An arginine projects from a helix near the C-terminus of an ester cyclase from Actinomycetes, at one end of a site that runs past leucine and valine side chains to a proline-rich loop. A 74-residue helical minibinder was varied against this surface, each trial being made on the best design so far, the working design. All structures and binding effects described here were computed, and none was measured.

Target sequence: MTARRIAESPLDLAGRLVRDQFAVIETGDLAGATATVTPDFVNHRSVHEPLSARDRGPDALRETATWLRRAFSDIRFEIHELEVVEDRAVAWVTMHGRHTGPHVVHDSPDGAVTEVFPPTGRAFAARQVHWFRIADGAIAEHDAVRDDLGLARQVGWLPPRPTYVVRMLAARRRERRLARSG

Starting binder sequence: MRELSPEDRERLREMIEFARRLRRSGGDRADTPEFREFFRELIRAFAREVFGDDVSEEEIDDRADFYLRRFFGR

A model of the two together, with the target as the first chain:
Amino acid sequence: MTARRIAESPLDLAGRLVRDQFAVIETGDLAGATATVTPDFVNHRSVHEPLSARDRGPDALRETATWLRRAFSDIRFEIHELEVVEDRAVAWVTMHGRHTGPHVVHDSPDGAVTEVFPPTGRAFAARQVHWFRIADGAIAEHDAVRDDLGLARQVGWLPPRPTYVVRMLAARRRERRLARSG
Amino acid sequence: MRELSPEDRERLREMIEFARRLRRSGGDRADTPEFREFFRELIRAFAREVFGDDVSEEEIDDRADFYLRRFFGR
């Protein structure tokens, strides 16, 4: 019995693109970004990330993945539901990881380092809802609502212990020096 | 204070500013026993890092009490 060629349905396409986009982050195989997002891709949730992650296109996804993977290991996105209407997809997920490296916050318009959370070694599982717009067979736009407070509590950023605050400020000074050095 | 390098004085200033931001976010409860204990332990952790084995726990406690009084203006 020869299988017939079947065009990829909108749901199958969205499912593949969403999994592929998460896989760039999960695995660090950054080559996948070019095929997964459009050349003009926009991520609306990059405002706390390095300035380079706020650019358009596949380089933005690569920078987000690199930034996340510096802070967290064992990253996995567990998709609970995916809904597709026309050219838009919404994914209800749990992001899993372990806080094994520095998480460097760039909460400023010029991308300067504003806070640093040194590794705590703790695991997390945080609920997120991701919104995507698909165009030309790739992801053109991304937004999300994330349980960032839940993540922060699970990894031990909140409530901040005094000794951890000393570590945070020392790490911030180090990261700021690295950002200024050539 | 004569033991603090210029760099360590700047670190202390940053820690005090962190504590001030946390205090402001606490509203009417910013001057609570819990916050005072947090601030005391923050100064103790800093002193241990900067001075290490050069000071006793008693001297560290005295320094924490000194900065606690200055911070709350009492």
């Amino acid at each position: 019995m020869t299988a017939r060629r079947i065009a990829e349905s909108p749901l199958d396409l969205a499912g593949r693109l969403v999994r592929d986009q998460f896989a760039v982050i999960e695995t660090g195989d950054l080559a996948g970004a070019t095929a997964t997002v459009t050349p003009d891709f926009v991520n609306h949730r990059s405002v706390h990330e390095p300035l380079s992650a706020r650019d358009r296109g596949p380089d933005a996804l690569r920078e987000t993945a690199t930034w996340l993977r510096r802070a967290f290991s064992d990253i996995r996105f567990e998709i609970h539901e995916l809904e597709v209407v026309e050219d838009r997809a919404v994914a209800w997920v749990t992001m899993h990881g372990r806080h094994t490296g520095p998480h460097v916050v760039h909460d400023s318009p010029d991308g300067a380092v504003t806070e640093v959370f040194p590794p705590t070694g703790r695991a997390f599982a945080a609920r997120q809802v991701h919104w995507f717009r698909i165009a030309d067979g790739a992801i053109a736009e991304h937004d999300a609502v994330r349980d960032d407070l839940g993540l922060a509590r699970q990894v031990g950023w909140l409530p901040p212990r005094p000794t951890y605050v000393v570590r945070m400020l020392a790490a911030r000074r180090r990261e700021r020096r690295l950002a200024r050095s050539g | 204070m004569r033991e603090l390098s210029p760099e360590d004085r700047e670190r202390l200033r940053e820690m005090i500013e962190f504590a001030r931001r946390l205090r402001r976010s606490g509203g009417d409860r910013a001057d609570t026993p819990e916050f005072r204990e947090f601030f005391r332990e923050l100064i103790r952790a800093f002193a241990r890092e900067v001075f290490g084995d050069d000071v006793s726990e008693e001297e560290i406690d005295d320094r924490a009490d000194f900065y606690l009084r200055r911070f709350f203006g009492r």

At the outset, Glu7, Glu10 and Glu14 on the binder's first helix formed salt bridges with that arginine, the target's Arg173. Further along, Met15 lay against target Leu169 and Phe18 against Val165, while Arg21 paired with target Glu115. From the binder's second helix, Phe38, Glu41 and Leu42 gathered around target Pro162, and Ala45 rested on Thr163.

The first trial, Glu14Gln, was predicted to destabilize the complex. The variant could not be placed reliably on the target, so its contacts were unknown. Glutamine keeps the size of glutamate but lacks its charge, which suggests that the salt bridge to Arg173 mattered.

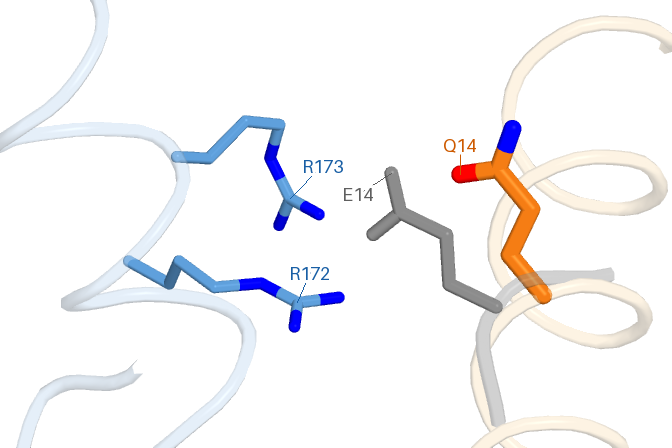
Glu14Gln near target Arg172 and Arg173, with the old side chain gray, the new one orange and target residues blue, as in all close-ups. The close-ups each come from a single predicted structure, whose polar contacts are dashed; some don't hold up in repeat predictions, and the text doesn't count them.

With Glu10Tyr, Arg11Glu and Phe38Leu together, predicted affinity decreased. Glu10 had paired with Arg173, Arg11 had lain against that arginine despite their like charges, and Phe38 had covered Pro162. No dependable pose emerged. Losing a salt bridge or an aromatic ring may have outweighed any relief of repulsion.

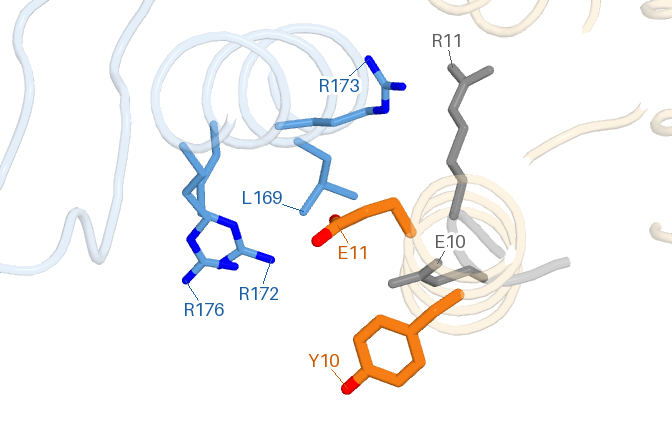
Arg11Glu and Glu10Tyr with target Leu169, Arg172, Arg173 and Arg176.

The Leu42Tyr variant was predicted to bind more weakly. Leucine had fitted against both Pro162 and Val165 of the target. The variant's position was uncertain, but a larger, rigid ring bearing a hydroxyl may have suited this nonpolar spot poorly.

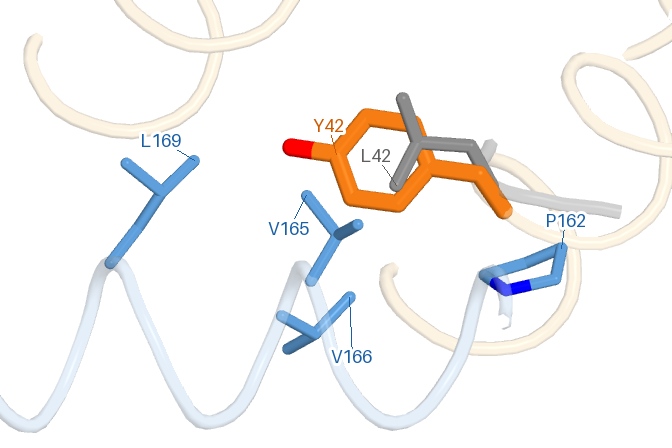
Leu42Tyr, laid onto the earlier design's pose, with target Pro162, Val165, Val166 and Leu169.

Glu41Asp was predicted to stabilize the complex, and entered the working design. The shorter acid lay against Pro162 just as glutamate had, while elsewhere binder Glu10 lost its salt bridge to Arg173. These contacts did not account for the gain.

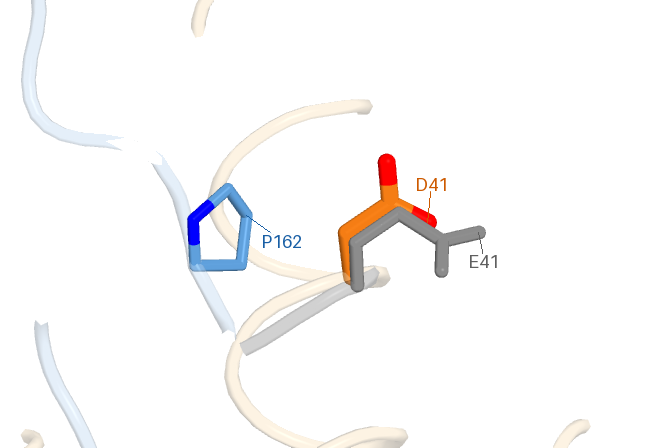
Glu41Asp beside target Pro162.

The next trial combined Phe18Leu, Ala45Glu and Phe46Val, and predicted affinity decreased sharply. Phe18 had met Val165, Ala45 had met Thr163, and Phe46 had only grazed Val166. The model could not settle on a pose. Shrinking the aromatic residues could have loosened the interface or the binder's own core, and glutamate could have crowded Thr163.

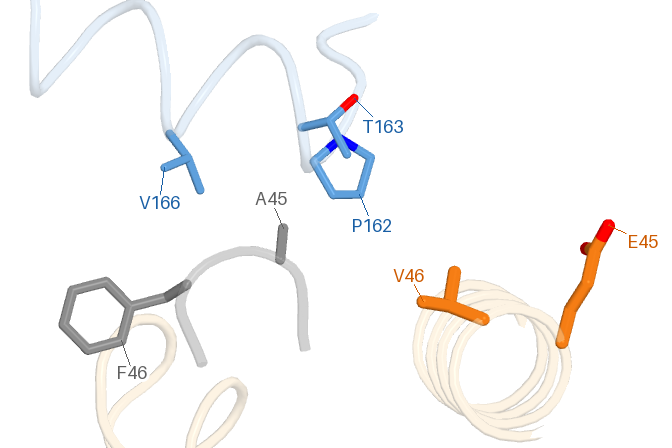
Phe46Val and Ala45Glu, laid onto the earlier design's pose, with target Pro162, Thr163 and Val166.

Glu14Tyr, Asp41Gly and Phe46Asp were together predicted to destabilize the complex greatly, and left its arrangement unresolved. They removed an acid paired with Arg173, the side chain beside Pro162, and the ring near Val166. Glycine also tends to weaken helices, so several causes were plausible.

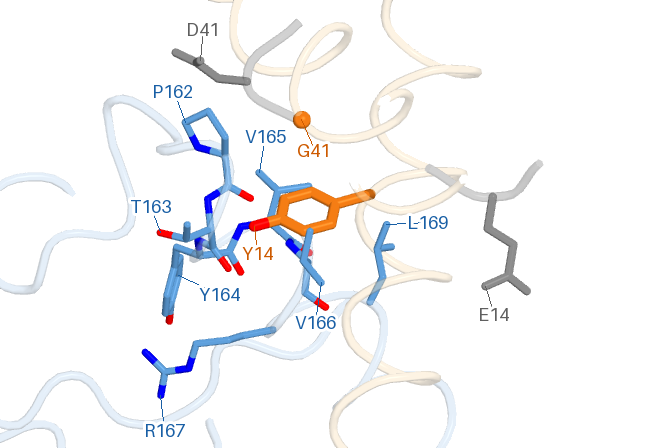
Glu14Tyr and Asp41Gly, laid onto the earlier design's pose, with target residues including Pro162, Val165 and Leu169.

Carrying Glu7Trp alone, the binder was predicted to bind far more weakly. Glu7 had formed a salt bridge with Arg173, which an uncharged indole cannot supply. No trustworthy pose was found, but the result pointed, as at position 14, to a need for negative charge near this arginine.

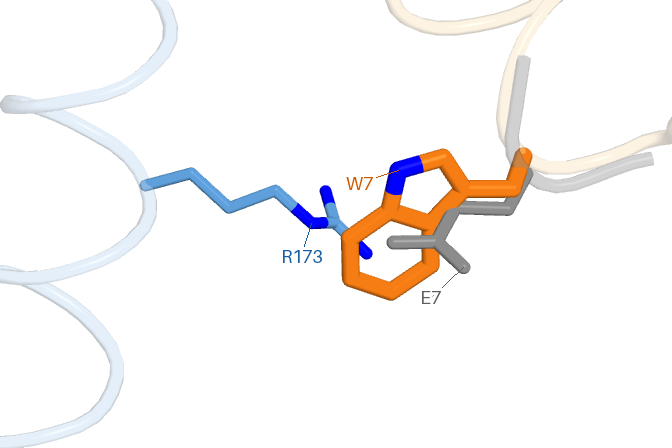
Glu7Trp beside target Arg173.

Predicted affinity also decreased steeply with Glu49Ala. This glutamate on the second helix had made only glancing contact with target Val166, and the variant had no well-defined placement. So faint a contact did not explain so large an effect.

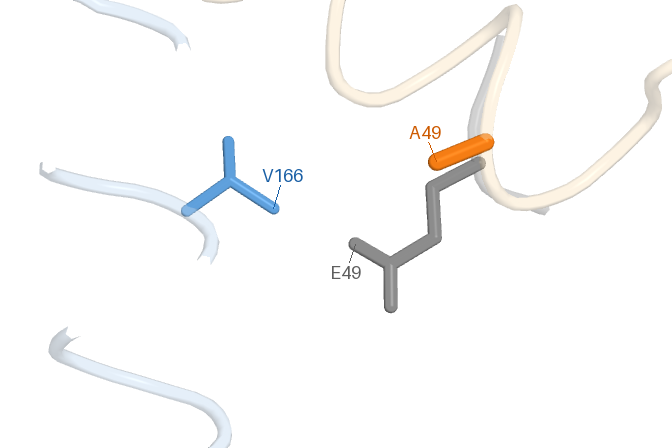
Glu49Ala, laid onto the earlier design's pose, near target Val166.

The combination of Glu7Asp, Arg20Glu and Phe38Trp was predicted to stabilize the complex greatly, and all three replacements were carried forward. Asp7 preserved the salt bridge to Arg173, and position 20 had no persistent contact with the target before or after. Trp38 still covered Pro162 and added a hydrogen bond to the backbone of Pro160, presumably from its indole NH, a donor that phenylalanine lacks. That bond was an attractive explanation, although the replacement was never tested alone.

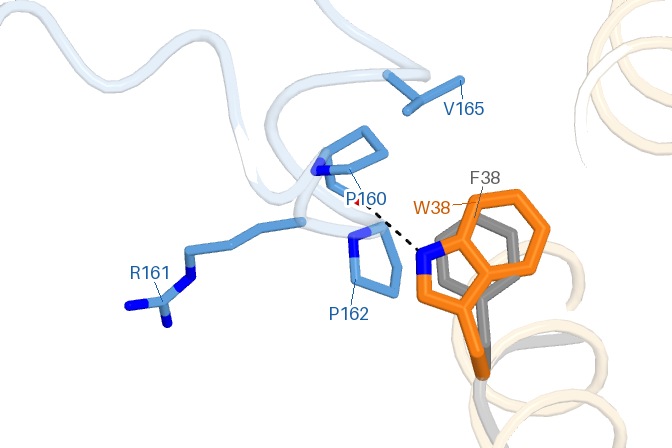
Phe38Trp with target Pro160, Arg161, Pro162 and Val165.

With Leu22Tyr, Ala47Leu and Asp62Glu, the binder was predicted to bind more tightly, and this variant became the working design. Tyr22, on the first helix, lay against Pro160 as leucine had, and aromatic rings often stack well on proline. Positions 47 and 62, on the second and third helices, made no lasting target contact in either form. They might have acted through the binder's fold, so the gain could not be assigned to tyrosine alone.

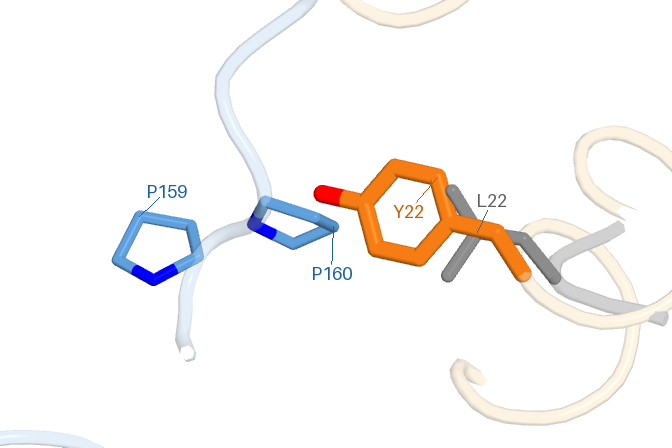
Leu22Tyr beside target Pro159 and Pro160.

A trial of Arg11Gln, Asp28Pro and Arg63Phe was predicted to destabilize the complex. Gln11 traded a like-charge encounter with Arg173 for a hydrogen bond to it, but binder Glu14 moved its salt bridge from Arg173 to Arg172. Neither position 28, in a loop, nor position 63, on the third helix, engaged the target consistently before or after. A favorable-looking new bond was thus no guarantee of an overall gain.

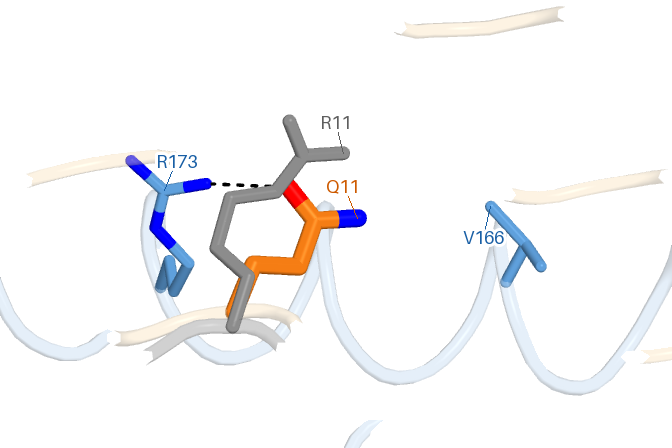
Arg11Gln with target Val166 and Arg173.

Asp7Glu, Tyr22Leu and Trp38Phe restored three starting residues, and predicted affinity decreased greatly. No reliable pose remained. Glutamate could in principle still pair with Arg173 and leucine still reach Pro160, but phenylalanine could not make the backbone hydrogen bond. The result supported the value of Asp7, Tyr22 and Trp38 as a group.

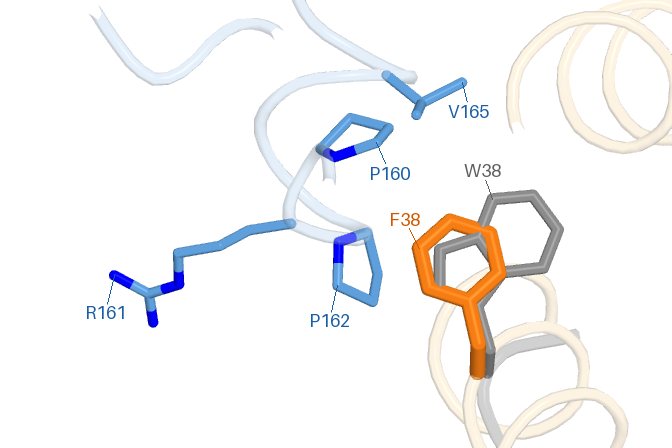
Trp38Phe with target Pro160, Arg161, Pro162 and Val165.

The variant bearing Asp7Tyr, Met15Trp and Tyr22Gly was predicted to bind much more weakly, and was modelled in a different pose. The old residues had met Arg173, Leu169 and Pro160, respectively. Now Tyr7 lay against target His44 and hydrogen-bonded to Asp143, Trp15 rested on Trp131 and Val145, and Gly22 just brushed Glu83. Altering contacts along the whole first helix had apparently cost the binder its original site.

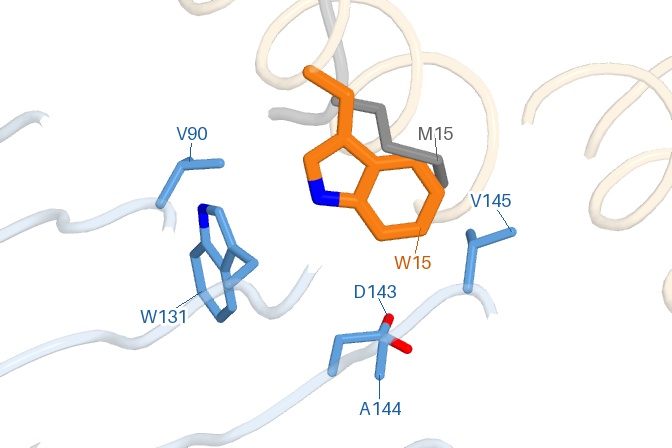
Met15Trp, with the old binder laid onto the new pose, among target Val90, Trp131, Asp143 and Val145.

When Arg11Gln was tried alone, predicted affinity was essentially unchanged, and the working design kept its arginine. Gln11 lay against Arg173 without the earlier hydrogen bond, while Glu14 left Arg173 for target Arg172 and Arg176. Removing the like charge therefore brought no net benefit. The earlier loss involving this replacement probably owed more to Asp28Pro, Arg63Phe or the combination.

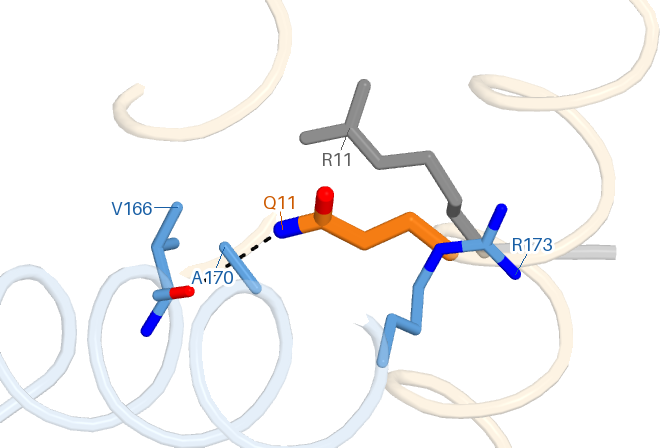
Arg11Gln with target Val166, Ala170 and Arg173.

Together, Glu14Asp, Met15Leu and Trp38His were predicted to destabilize the complex severely, leaving its geometry uncertain. Each looked conservative, yet aspartate had less reach toward Arg173, leucine offered Leu169 a shorter, branched surface, and histidine had a smaller ring with which to span Pro160 and Pro162. Their separate effects could not be distinguished.

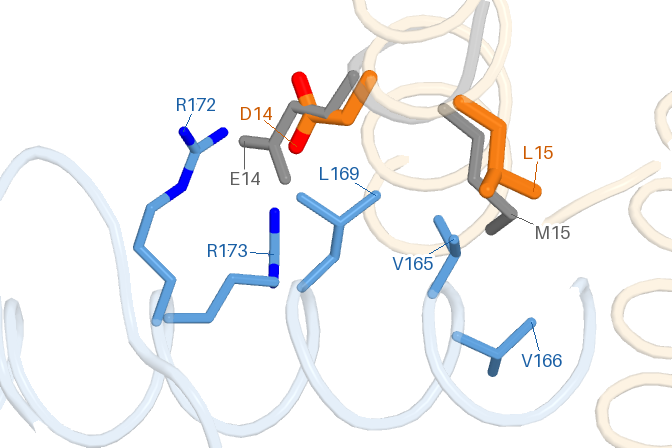
Glu14Asp and Met15Leu, laid onto the earlier design's pose, with target residues including Leu169, Arg172 and Arg173.

Met15Lys, Phe18Trp and Leu42Phe gave a binder predicted to bind far more weakly, again without a credible placement. Met15 had contacted Leu169, Phe18 both Pro160 and Val165, and Leu42 both Pro162 and Val165. A charge on this nonpolar patch, with larger rings on either side of Val165, may have disrupted a close fit.

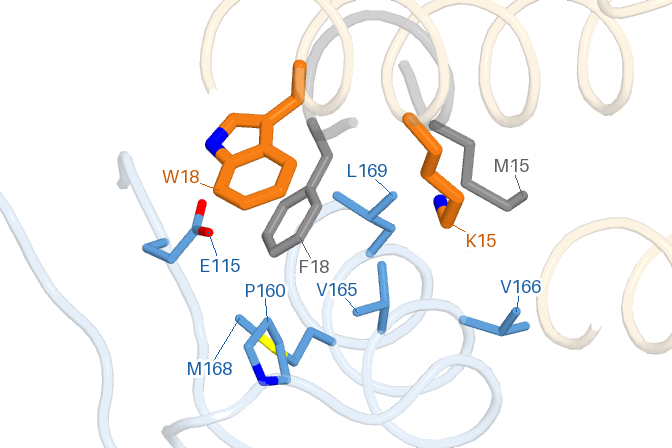
Phe18Trp and Met15Lys, laid onto the earlier design's pose, with target residues including Pro160, Val165 and Leu169.

Arg74Asp was predicted neither to stabilize nor to destabilize the complex appreciably, and was not retained. Neither side chain at the binder's C-terminus held a contact with the target, which probably explained why reversing the charge mattered so little.

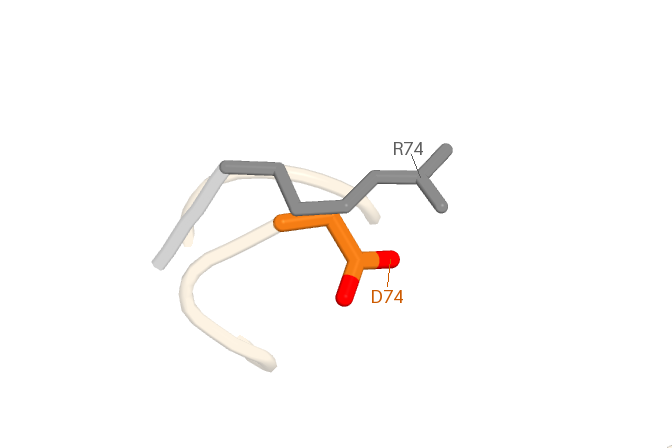
Arg74Asp, with no target residue close enough to be drawn.

The best design overall thus carried Glu7Asp, Arg20Glu, Leu22Tyr, Phe38Trp, Glu41Asp, Ala47Leu and Asp62Glu. It was predicted to bind far more tightly than the starting design, with a confidently modelled interface.

Final binder sequence: MRELSPDDRERLREMIEFAERYRRSGGDRADTPEFREWFRDLIRAFLREVFGDDVSEEEIDERADFYLRRFFGR

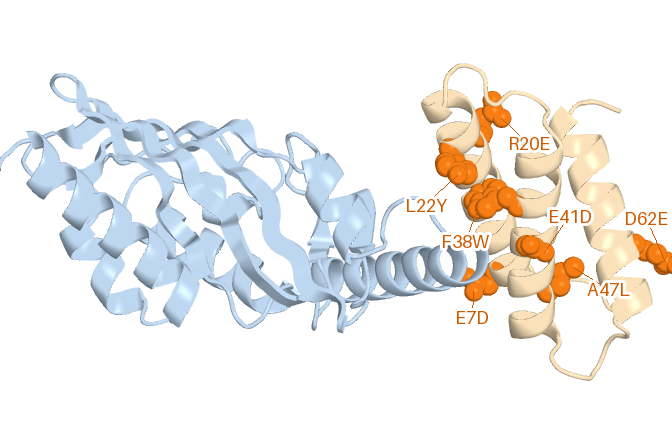
The whole final complex, with the target pale blue, the binder pale orange and side chains that differ from the start as orange spheres.

At the charged end of the site, the predictions favored acids facing target Arg173, with aspartate at binder position 7 and glutamate at 14. Arg21 retained its pairing with target Glu115 but was never varied, and position 11 accepted arginine or glutamine. In the middle, they favored keeping nonpolar Met15 against Leu169, Phe18 and Leu42 around Val165, and the small Ala45 at Thr163. Around the prolines, they favored Tyr22 on Pro160, Asp41 beside Pro162, and Trp38 covering Pro162 while hydrogen-bonding to the Pro160 backbone, though the evidence for both aromatic residues came from combined replacements.

The changes to avoid, as predicted by single replacements, were neutralizing position 7 or 14, putting tyrosine at 42, and trimming Glu49 to alanine. Combined replacements argued less directly against added charge or bulk in the nonpolar middle, and against smaller side chains at 22 and 38.